# Reshaping a nanobody against an X8 domain

The target is an X8 domain-containing protein: MAKSTSSLVFLFIFPLLLSCNNLGRNVKFAYGLEAQKSWCVAKPSSSDSTLENNIQYACSILGDCKMIQPGGSCFDPNNLLNHASVVMNQYYAFSGGNGWNCYFAGSGLIAVSDPSYDNCKYA

The starting nanobody is: QVQLVESGGGLVQAGGSLRLSCAASGSLSSFDVVGWYRQAPGKERELVAAINIGGGKTYYADSVKGRFTISRDNAKNTVYLQMNSLKPEDTAVYYCAAPDRYIPYLYWGQGTQVTVSS

Computed backbone of the complex, before any changes:
Amino acid sequence: MAKSTSSLVFLFIFPLLLSCNNLGRNVKFAYGLEAQKSWCVAKPSSSDSTLENNIQYACSILGDCKMIQPGGSCFDPNNLLNHASVVMNQYYAFSGGNGWNCYFAGSGLIAVSDPSYDNCKYA
Amino acid sequence: QVQLVESGGGLVQAGGSLRLSCAASGSLSSFDVVGWYRQAPGKERELVAAINIGGGKTYYADSVKGRFTISRDNAKNTVYLQMNSLKPEDTAVYYCAAPDRYIPYLYWGQGTQVTVSS
């Protein structure tokens, strides 16, 4: 069988070093584990109206979406899917990167690979 | 349904200070972010400051950096905006707002008027 001391983290959603309760979502490992970074992007199946609403909403929360405007580092490719993904992720990262911060009424998708490209850096 | 209620607005001389409060009717910890916004006459509503409720990370608009401080008190279910060195251009209705966790919707307070006289 695989050596599973660290893998049981996921099976138990591990308690604190000595705790077995699993009462919270807390990852129970206090040492040696790196938090895996994740990003929020728009689902490719999202309608244009959903993507437009997500852009307006995410931009209103943090107030600055110049990166998806003409001349911005994330403007190209100039399409709603790209622009929504950038600003949805900006909100996701500021809000704490919880799964529900990427829900967006079912239009958000968690990515575990950095979606940054060229000069467009995702937060 | 959680409600947000602003208070602490009023008339103040330029250079003065005010502290705004945004009280949540339920638990503040049910929100991930709370922001303060303002709308001056004839202008669009703008974000002034925001705070991540869990971790305390903050954001400030450039126009208020160094003068305004956002904070929270989870035990009182309240977010504060301390406004120092007030200028006439800070005159606006101030709103607190919080995003819904699941849908692209902001819960808004009713607003409190801040007037800075020269």

The site is largely helical, running through target residues Asn53 to Leu62 and Tyr91 to Tyr103, with loop residues such as Phe104 and Ala105 alongside. The nanobody meets it with its three CDR loops and part of its framework. Numbering is sequential along each chain, not by an antibody scheme.

All structures and binding effects here come from computer prediction, not from experiments. Each round alters the parent sequence, meaning the best design up to that point.

## Round 1: Asn52Ser and Pro99Ala

With Asn52Ser in CDR2 and Pro99Ala in CDR3, predicted affinity increases. Asn52 hydrogen bonds to the backbone of target Phe94 and Ser95; the smaller serine keeps the Phe94 bond and nestles against both residues. Ala99 retains proline's contact with target Tyr57 but not with Ile61 or Tyr91. Meanwhile, binder Asp32 trades a hydrogen bond to target Trp100 for one to Tyr91. Smaller side chains may let the loops settle closer, though neither change can be credited alone. Both are carried forward.

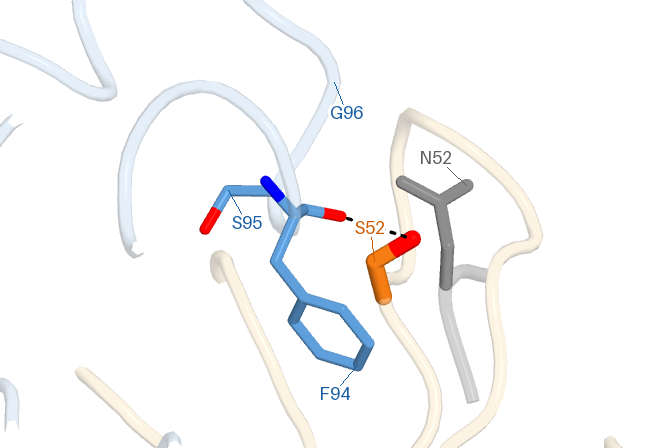
Asn52Ser near target Phe94, Ser95 and Gly96, with the old side chain in gray, the new one in orange and target residues in blue. Each close-up shows one of several predicted models, with close polar atoms joined by dashes; the description keeps to bonds found in a majority of the models.

## Round 2: Ile103Thr

Ile103Thr, in CDR3, is expected to give a weaker binder. Isoleucine rests on target Ala105, whereas threonine only grazes target Tyr57. The neighboring binder Tyr102 also loses its backbone hydrogen bond to Ala105 and its contact with target Tyr103. A smaller, polar residue seems to support this stretch of loop less well. The parent sequence stays.

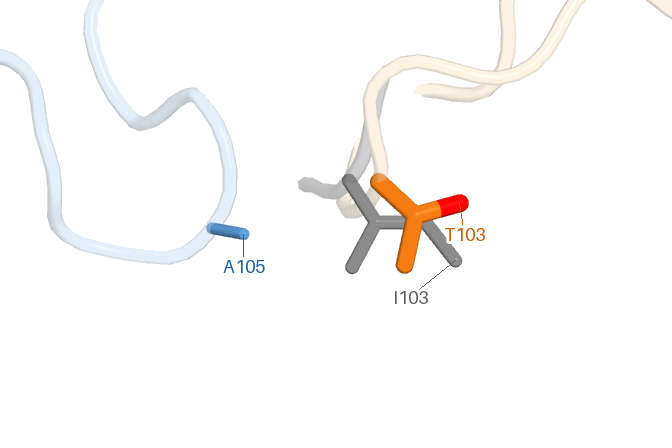
Ile103Thr beside target Ala105.

## Round 3: Ser52Gly, Tyr59Leu and Tyr105Glu

Predicted affinity rises when Ser52Gly and Tyr59Leu in CDR2 join Tyr105Glu in CDR3. Tyr59 lies against target Phe94, while leucine reaches both Phe94 and Leu62, a plausible match of hydrophobic surfaces. Gly52 gives up serine's hydrogen bond, but binder Gly54 gains a backbone bond to target Ser95. Binder position 105 hardly meets target Tyr57 with either side chain. The individual contributions are unresolved, and all three changes enter the parent sequence.

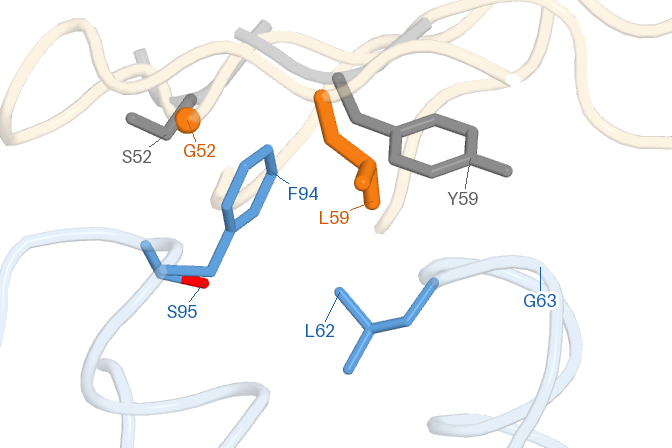
Tyr59Leu and Ser52Gly with target Leu62, Gly63, Phe94 and Ser95.

## Round 4: Lys57Tyr and Leu59Phe

The CDR2 pair Lys57Tyr and Leu59Phe lowers predicted affinity sharply. In the parent sequence, Lys57 hydrogen bonds to the backbone of target Ala93 and leans on Phe94, while Leu59 touches target Leu62 and Phe94. The variant has no reliably modelled pose, so crowding by the new rings is only a guess. Neither change is kept.

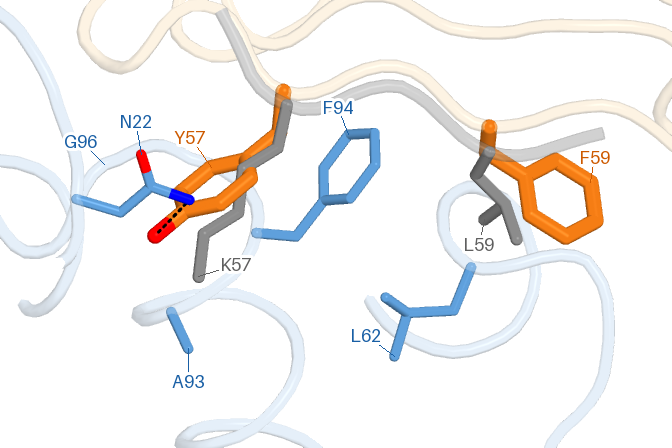
Lys57Tyr and Leu59Phe near target Leu62, Ala93 and Phe94.

## Round 5: Val33His and Ala99Met

Combining Val33His in CDR1 with Ala99Met yields what is expected to be a much weaker binder. His33 keeps valine's contacts with target Ile61, Tyr91 and Phe94, reaches Ser95 and hydrogen bonds to Tyr91. Met99 touches target Tyr57, Ile61 and Tyr91, as Ala99 does in the current parent sequence. However, binder Asp32 no longer nestles against target Ser95 and Asn101. Extra bulk in this shared patch may disturb the neighbors, and the pair is dropped.

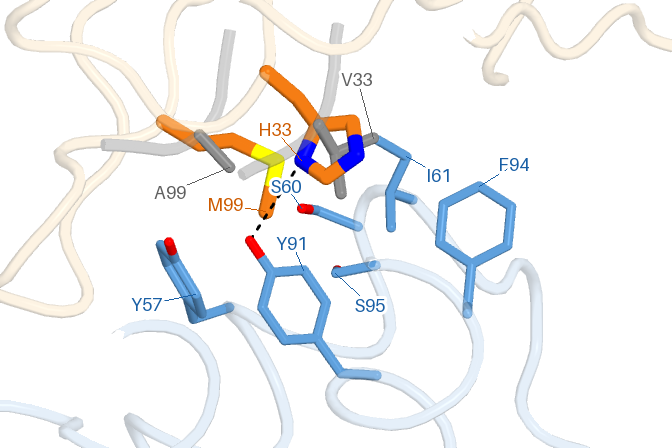
Val33His and Ala99Met against target Tyr57, Ile61, Tyr91 and Phe94.

## Round 6: Asp32Asn and Arg101Tyr

Asp32Asn in CDR1 and Arg101Tyr in CDR3 bring a large decrease in predicted affinity. Asn32 preserves aspartate's hydrogen bonds to target Tyr91 and Asn101, though it slips off Ser95. Tyr101 sits on target Trp100, as arginine does. Such similar contacts explain little. Each change removes a charge, which could matter: carboxylates are strong hydrogen bond acceptors, and arginine interacts well with aromatic rings. Both are discarded.

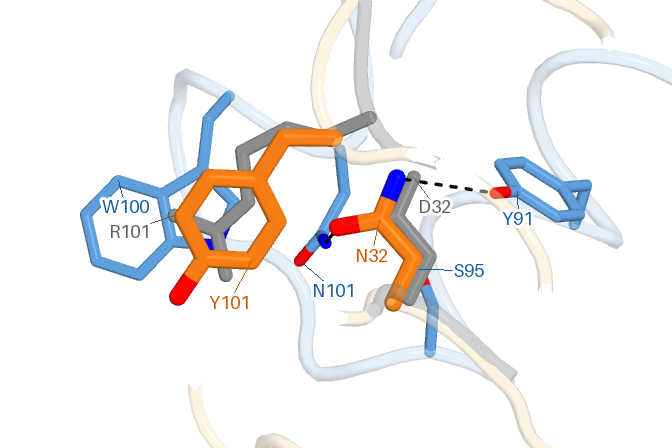
Asp32Asn and Arg101Tyr with target Tyr91, Ser95, Trp100 and Asn101.

## Round 7: Gly54Arg

Gly54Arg, in CDR2, is expected to make a far weaker binder. Glycine's backbone hydrogen bond to target Ser95 disappears, and arginine lies against target Trp100 instead. Binder Arg101 already uses that ring, so another long, positive side chain may be unwelcome there. Gly54 stays.

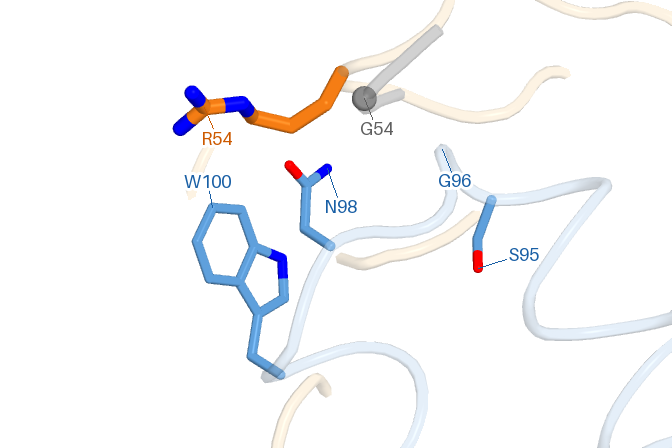
Gly54Arg near target Ser95, Asn98 and Trp100.

## Round 8: Gly54Ser and Thr58Ile

With Gly54Ser and Thr58Ile, both in CDR2, predicted affinity is essentially unchanged. Ser54 exchanges glycine's bond to target Ser95 for a backbone bond to target Asn98. Binder position 58 only brushes target Phe94 before and after. Losing the Ser95 bond is apparently tolerable, so that loss alone is unlikely to explain the arginine result. The parent sequence is retained.

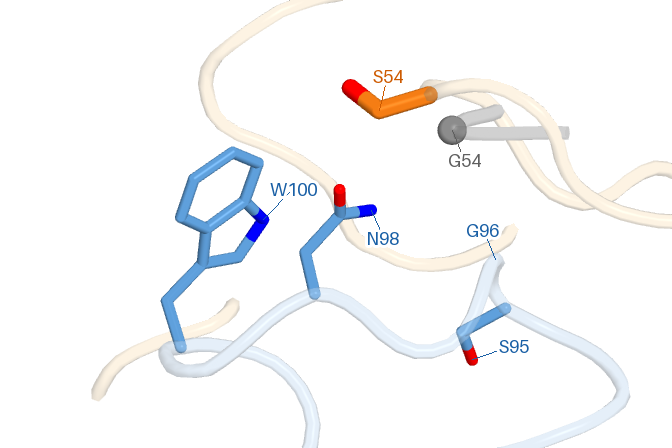
Gly54Ser near target Ser95, Asn98 and Trp100.

## Round 9: Ile103Ser, Pro104Lys and Leu106Gly

Predicted affinity falls steeply with the CDR3 changes Ile103Ser, Pro104Lys and Leu106Gly. Pro104 lies against target Tyr57 and Ala105 and makes a backbone hydrogen bond to Asn53; lysine only skims the surface. Leu106 covers target Tyr57 and Ile61, where glycine makes no lasting contact. Binder position 103 is marginal with either residue. Stripping out hydrophobic side chains and a rigid proline probably loosens the loop, and none of these changes is kept.

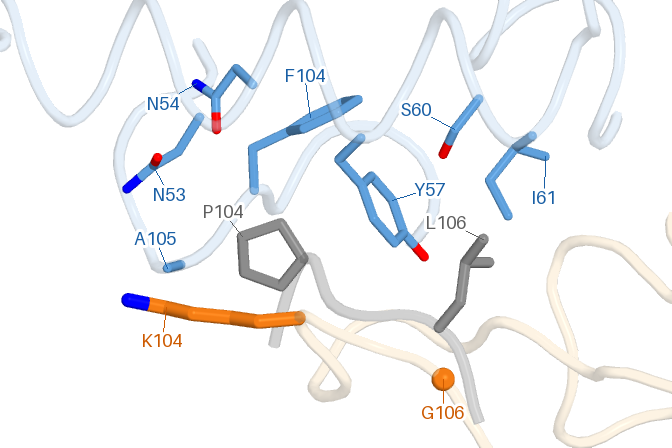
Pro104Lys and Leu106Gly with target Asn53, Tyr57, Ile61 and Ala105.

## Round 10: Asp32Ile, Ile53Val and Ala99Pro

Asp32Ile, the CDR2 change Ile53Val and the reversion Ala99Pro together give a much weaker predicted binder. No dependable pose emerges. Isoleucine cannot make Asp32's side-chain hydrogen bonds to target Tyr91 and Asn101, which makes it the leading suspect. By comparison, Ile53 scarcely touches target Ser95, and Pro99 fits against target Tyr57 in the starting design. The parent sequence stands.

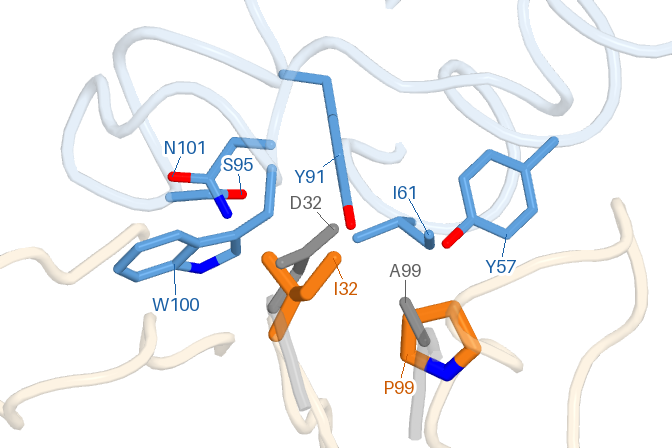
Asp32Ile and Ala99Pro near target Tyr57, Ile61, Tyr91 and Asn101.

## Round 11: Gly52Ser

The reversion Gly52Ser is expected to produce a stronger binder. Glycine has little contact with target Phe94 and Ser95, whereas serine fits against both and restores the hydrogen bond to the Phe94 backbone. That appears to outweigh the loss of binder Gly54's bond to Ser95. It also suggests that the gain in round 3 comes from Tyr59Leu, Tyr105Glu or both. Ser52 joins the parent sequence.

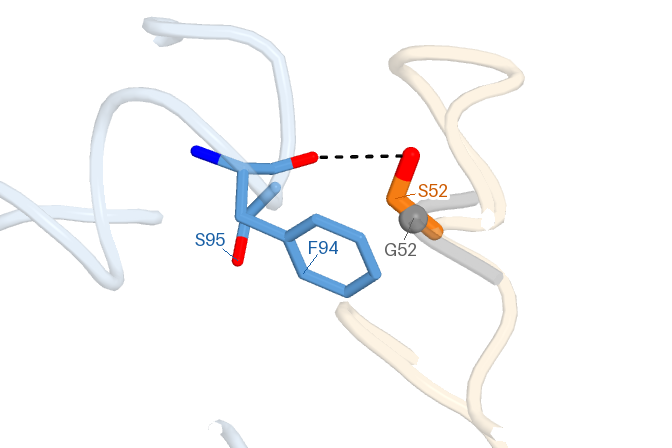
Gly52Ser beside target Phe94 and Ser95.

## Round 12: Ser52Thr and Gly54Gln

Ser52Thr with Gly54Gln leaves predicted affinity about level. Thr52 still rests on target Phe94 and Ser95 but lacks serine's hydrogen bond. Gly54 now only grazes Ser95, and glutamine is similarly distant from target Asn98 and Trp100. New contacts from binder Asp32 and Tyr102 to Trp100 may compensate for the missing bond. Neither change is adopted.

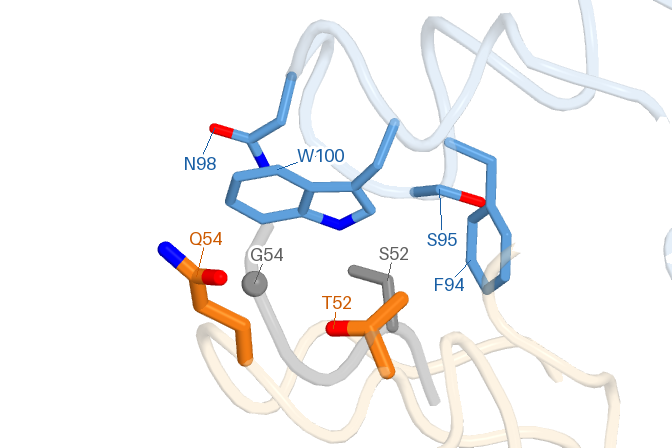
Ser52Thr and Gly54Gln with target Phe94, Ser95, Asn98 and Trp100.

## Round 13: Ser52Thr, Asp100Thr and Pro104Arg

When Ser52Thr accompanies Asp100Thr and Pro104Arg in CDR3, predicted affinity decreases greatly. Thr52 again lacks the bond to target Phe94, and binder position 100 remains peripheral. Arg104 hydrogen bonds to target Asn54 and the Thr50 backbone and still touches Tyr57, but abandons proline's contacts with target Phe104 and Ala105. Since Thr52 is tolerated in round 12, the CDR3 changes are the likelier cause. All three are set aside.

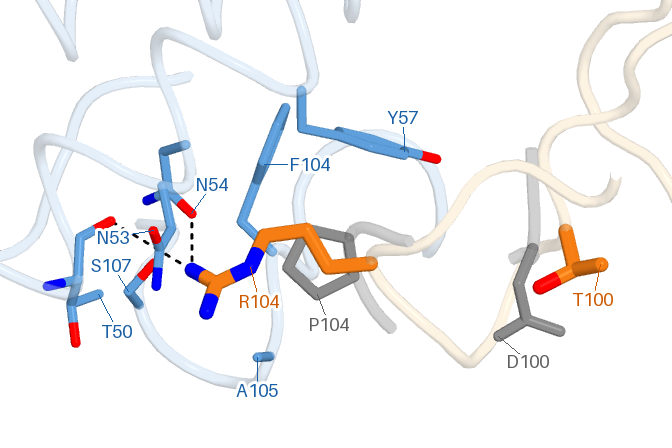
Pro104Arg and Asp100Thr near target Thr50, Asn54, Tyr57, Phe104 and Ala105.

## Round 14: Asp32Gln, Leu59Trp and Leu106Asp

A far weaker binder is expected from Asp32Gln, Leu59Trp and Leu106Asp. The pose is too uncertain to assign new contacts. Glutamine alters the length and charge of the partner for target Tyr91 and Asn101, tryptophan adds bulk where leucine meets target Leu62 and Phe94, and aspartate replaces the hydrophobic cover on target Tyr57 and Ile61. Any of these could be responsible, and none is kept.

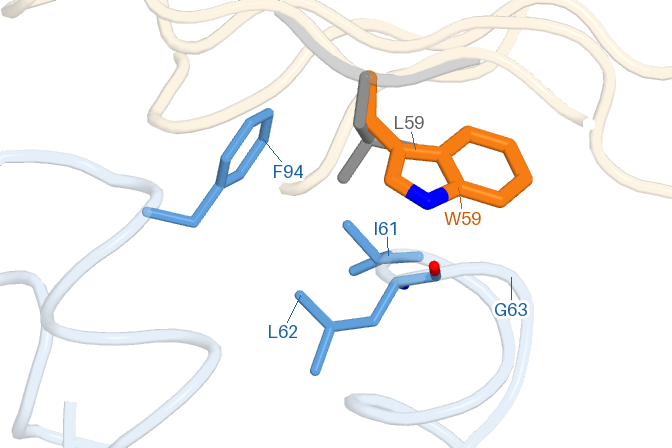
Leu59Trp, laid onto the parent sequence's pose, near target Ile61, Leu62 and Phe94.

## Round 15: Lys57Tyr and Arg101Phe

Lys57Tyr paired with Arg101Phe causes a large drop in predicted affinity. The new tyrosine stays on target Phe94 but loses lysine's hydrogen bond to the Ala93 backbone. Phe101 keeps arginine's contact with target Trp100. As in rounds 4 and 6, a ring replaces a positive side chain, hinting that contact alone is not enough here, though neither position is tested singly. The parent sequence remains.

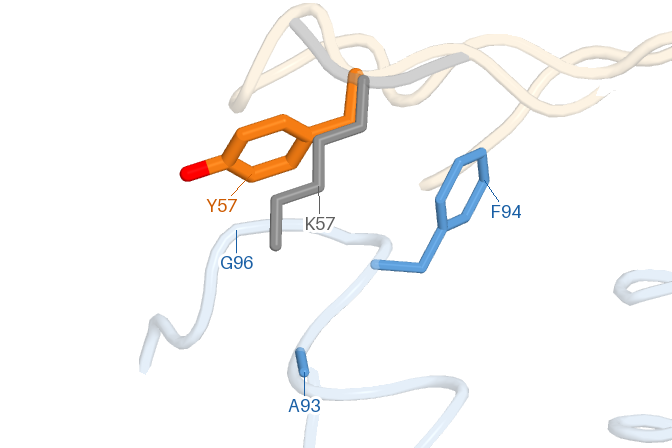
Lys57Tyr with target Ala93, Phe94 and Gly96.

## The final design

The best design comes from round 11 and carries Asn52Ser, Tyr59Leu, Pro99Ala and Tyr105Glu. It has a confidently modelled interface and is expected to bind far more strongly than the starting nanobody.

Its sequence is: QVQLVESGGGLVQAGGSLRLSCAASGSLSSFDVVGWYRQAPGKERELVAAISIGGGKTLYADSVKGRFTISRDNAKNTVYLQMNSLKPEDTAVYYCAAADRYIPELYWGQGTQVTVSS

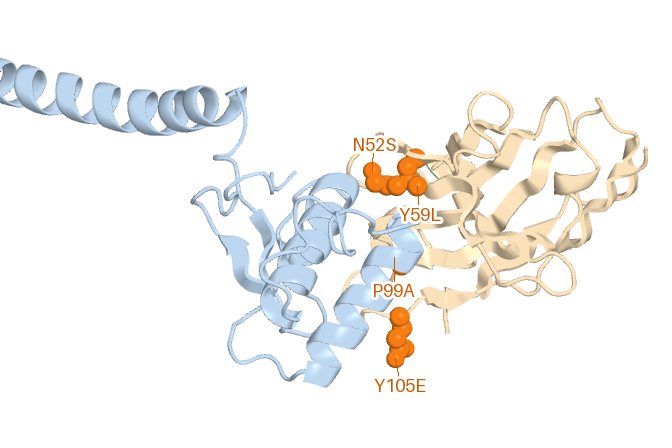
The final complex, with the target in pale blue, the binder in pale orange and side chains that differ from the start as orange spheres.

## What this target wants from a binder

Around target Phe94, the predictions favor compact side chains: serine at binder position 52 to bond with the backbone, and valine at 33 and leucine at 59 for hydrophobic contact. Against target Tyr57 and Ile61, they favor binder Ala99, Pro104 and Leu106, with Ile103 supporting the loop. Charged binder residues complete the interface: Asp32 for target Tyr91 and Asn101, Lys57 for the Ala93 backbone, and Arg101 for Trp100.

The clearest things to avoid, each predicted from a single change, are threonine at binder position 103 and arginine at 54. Evidence from combined changes also argues against enlarging positions 33 and 99, replacing Asp32, Pro104 or Leu106, and putting aromatic rings at 57, 59 or 101. Added hydrogen bonds do not guarantee higher predicted affinity when the surrounding fit suffers.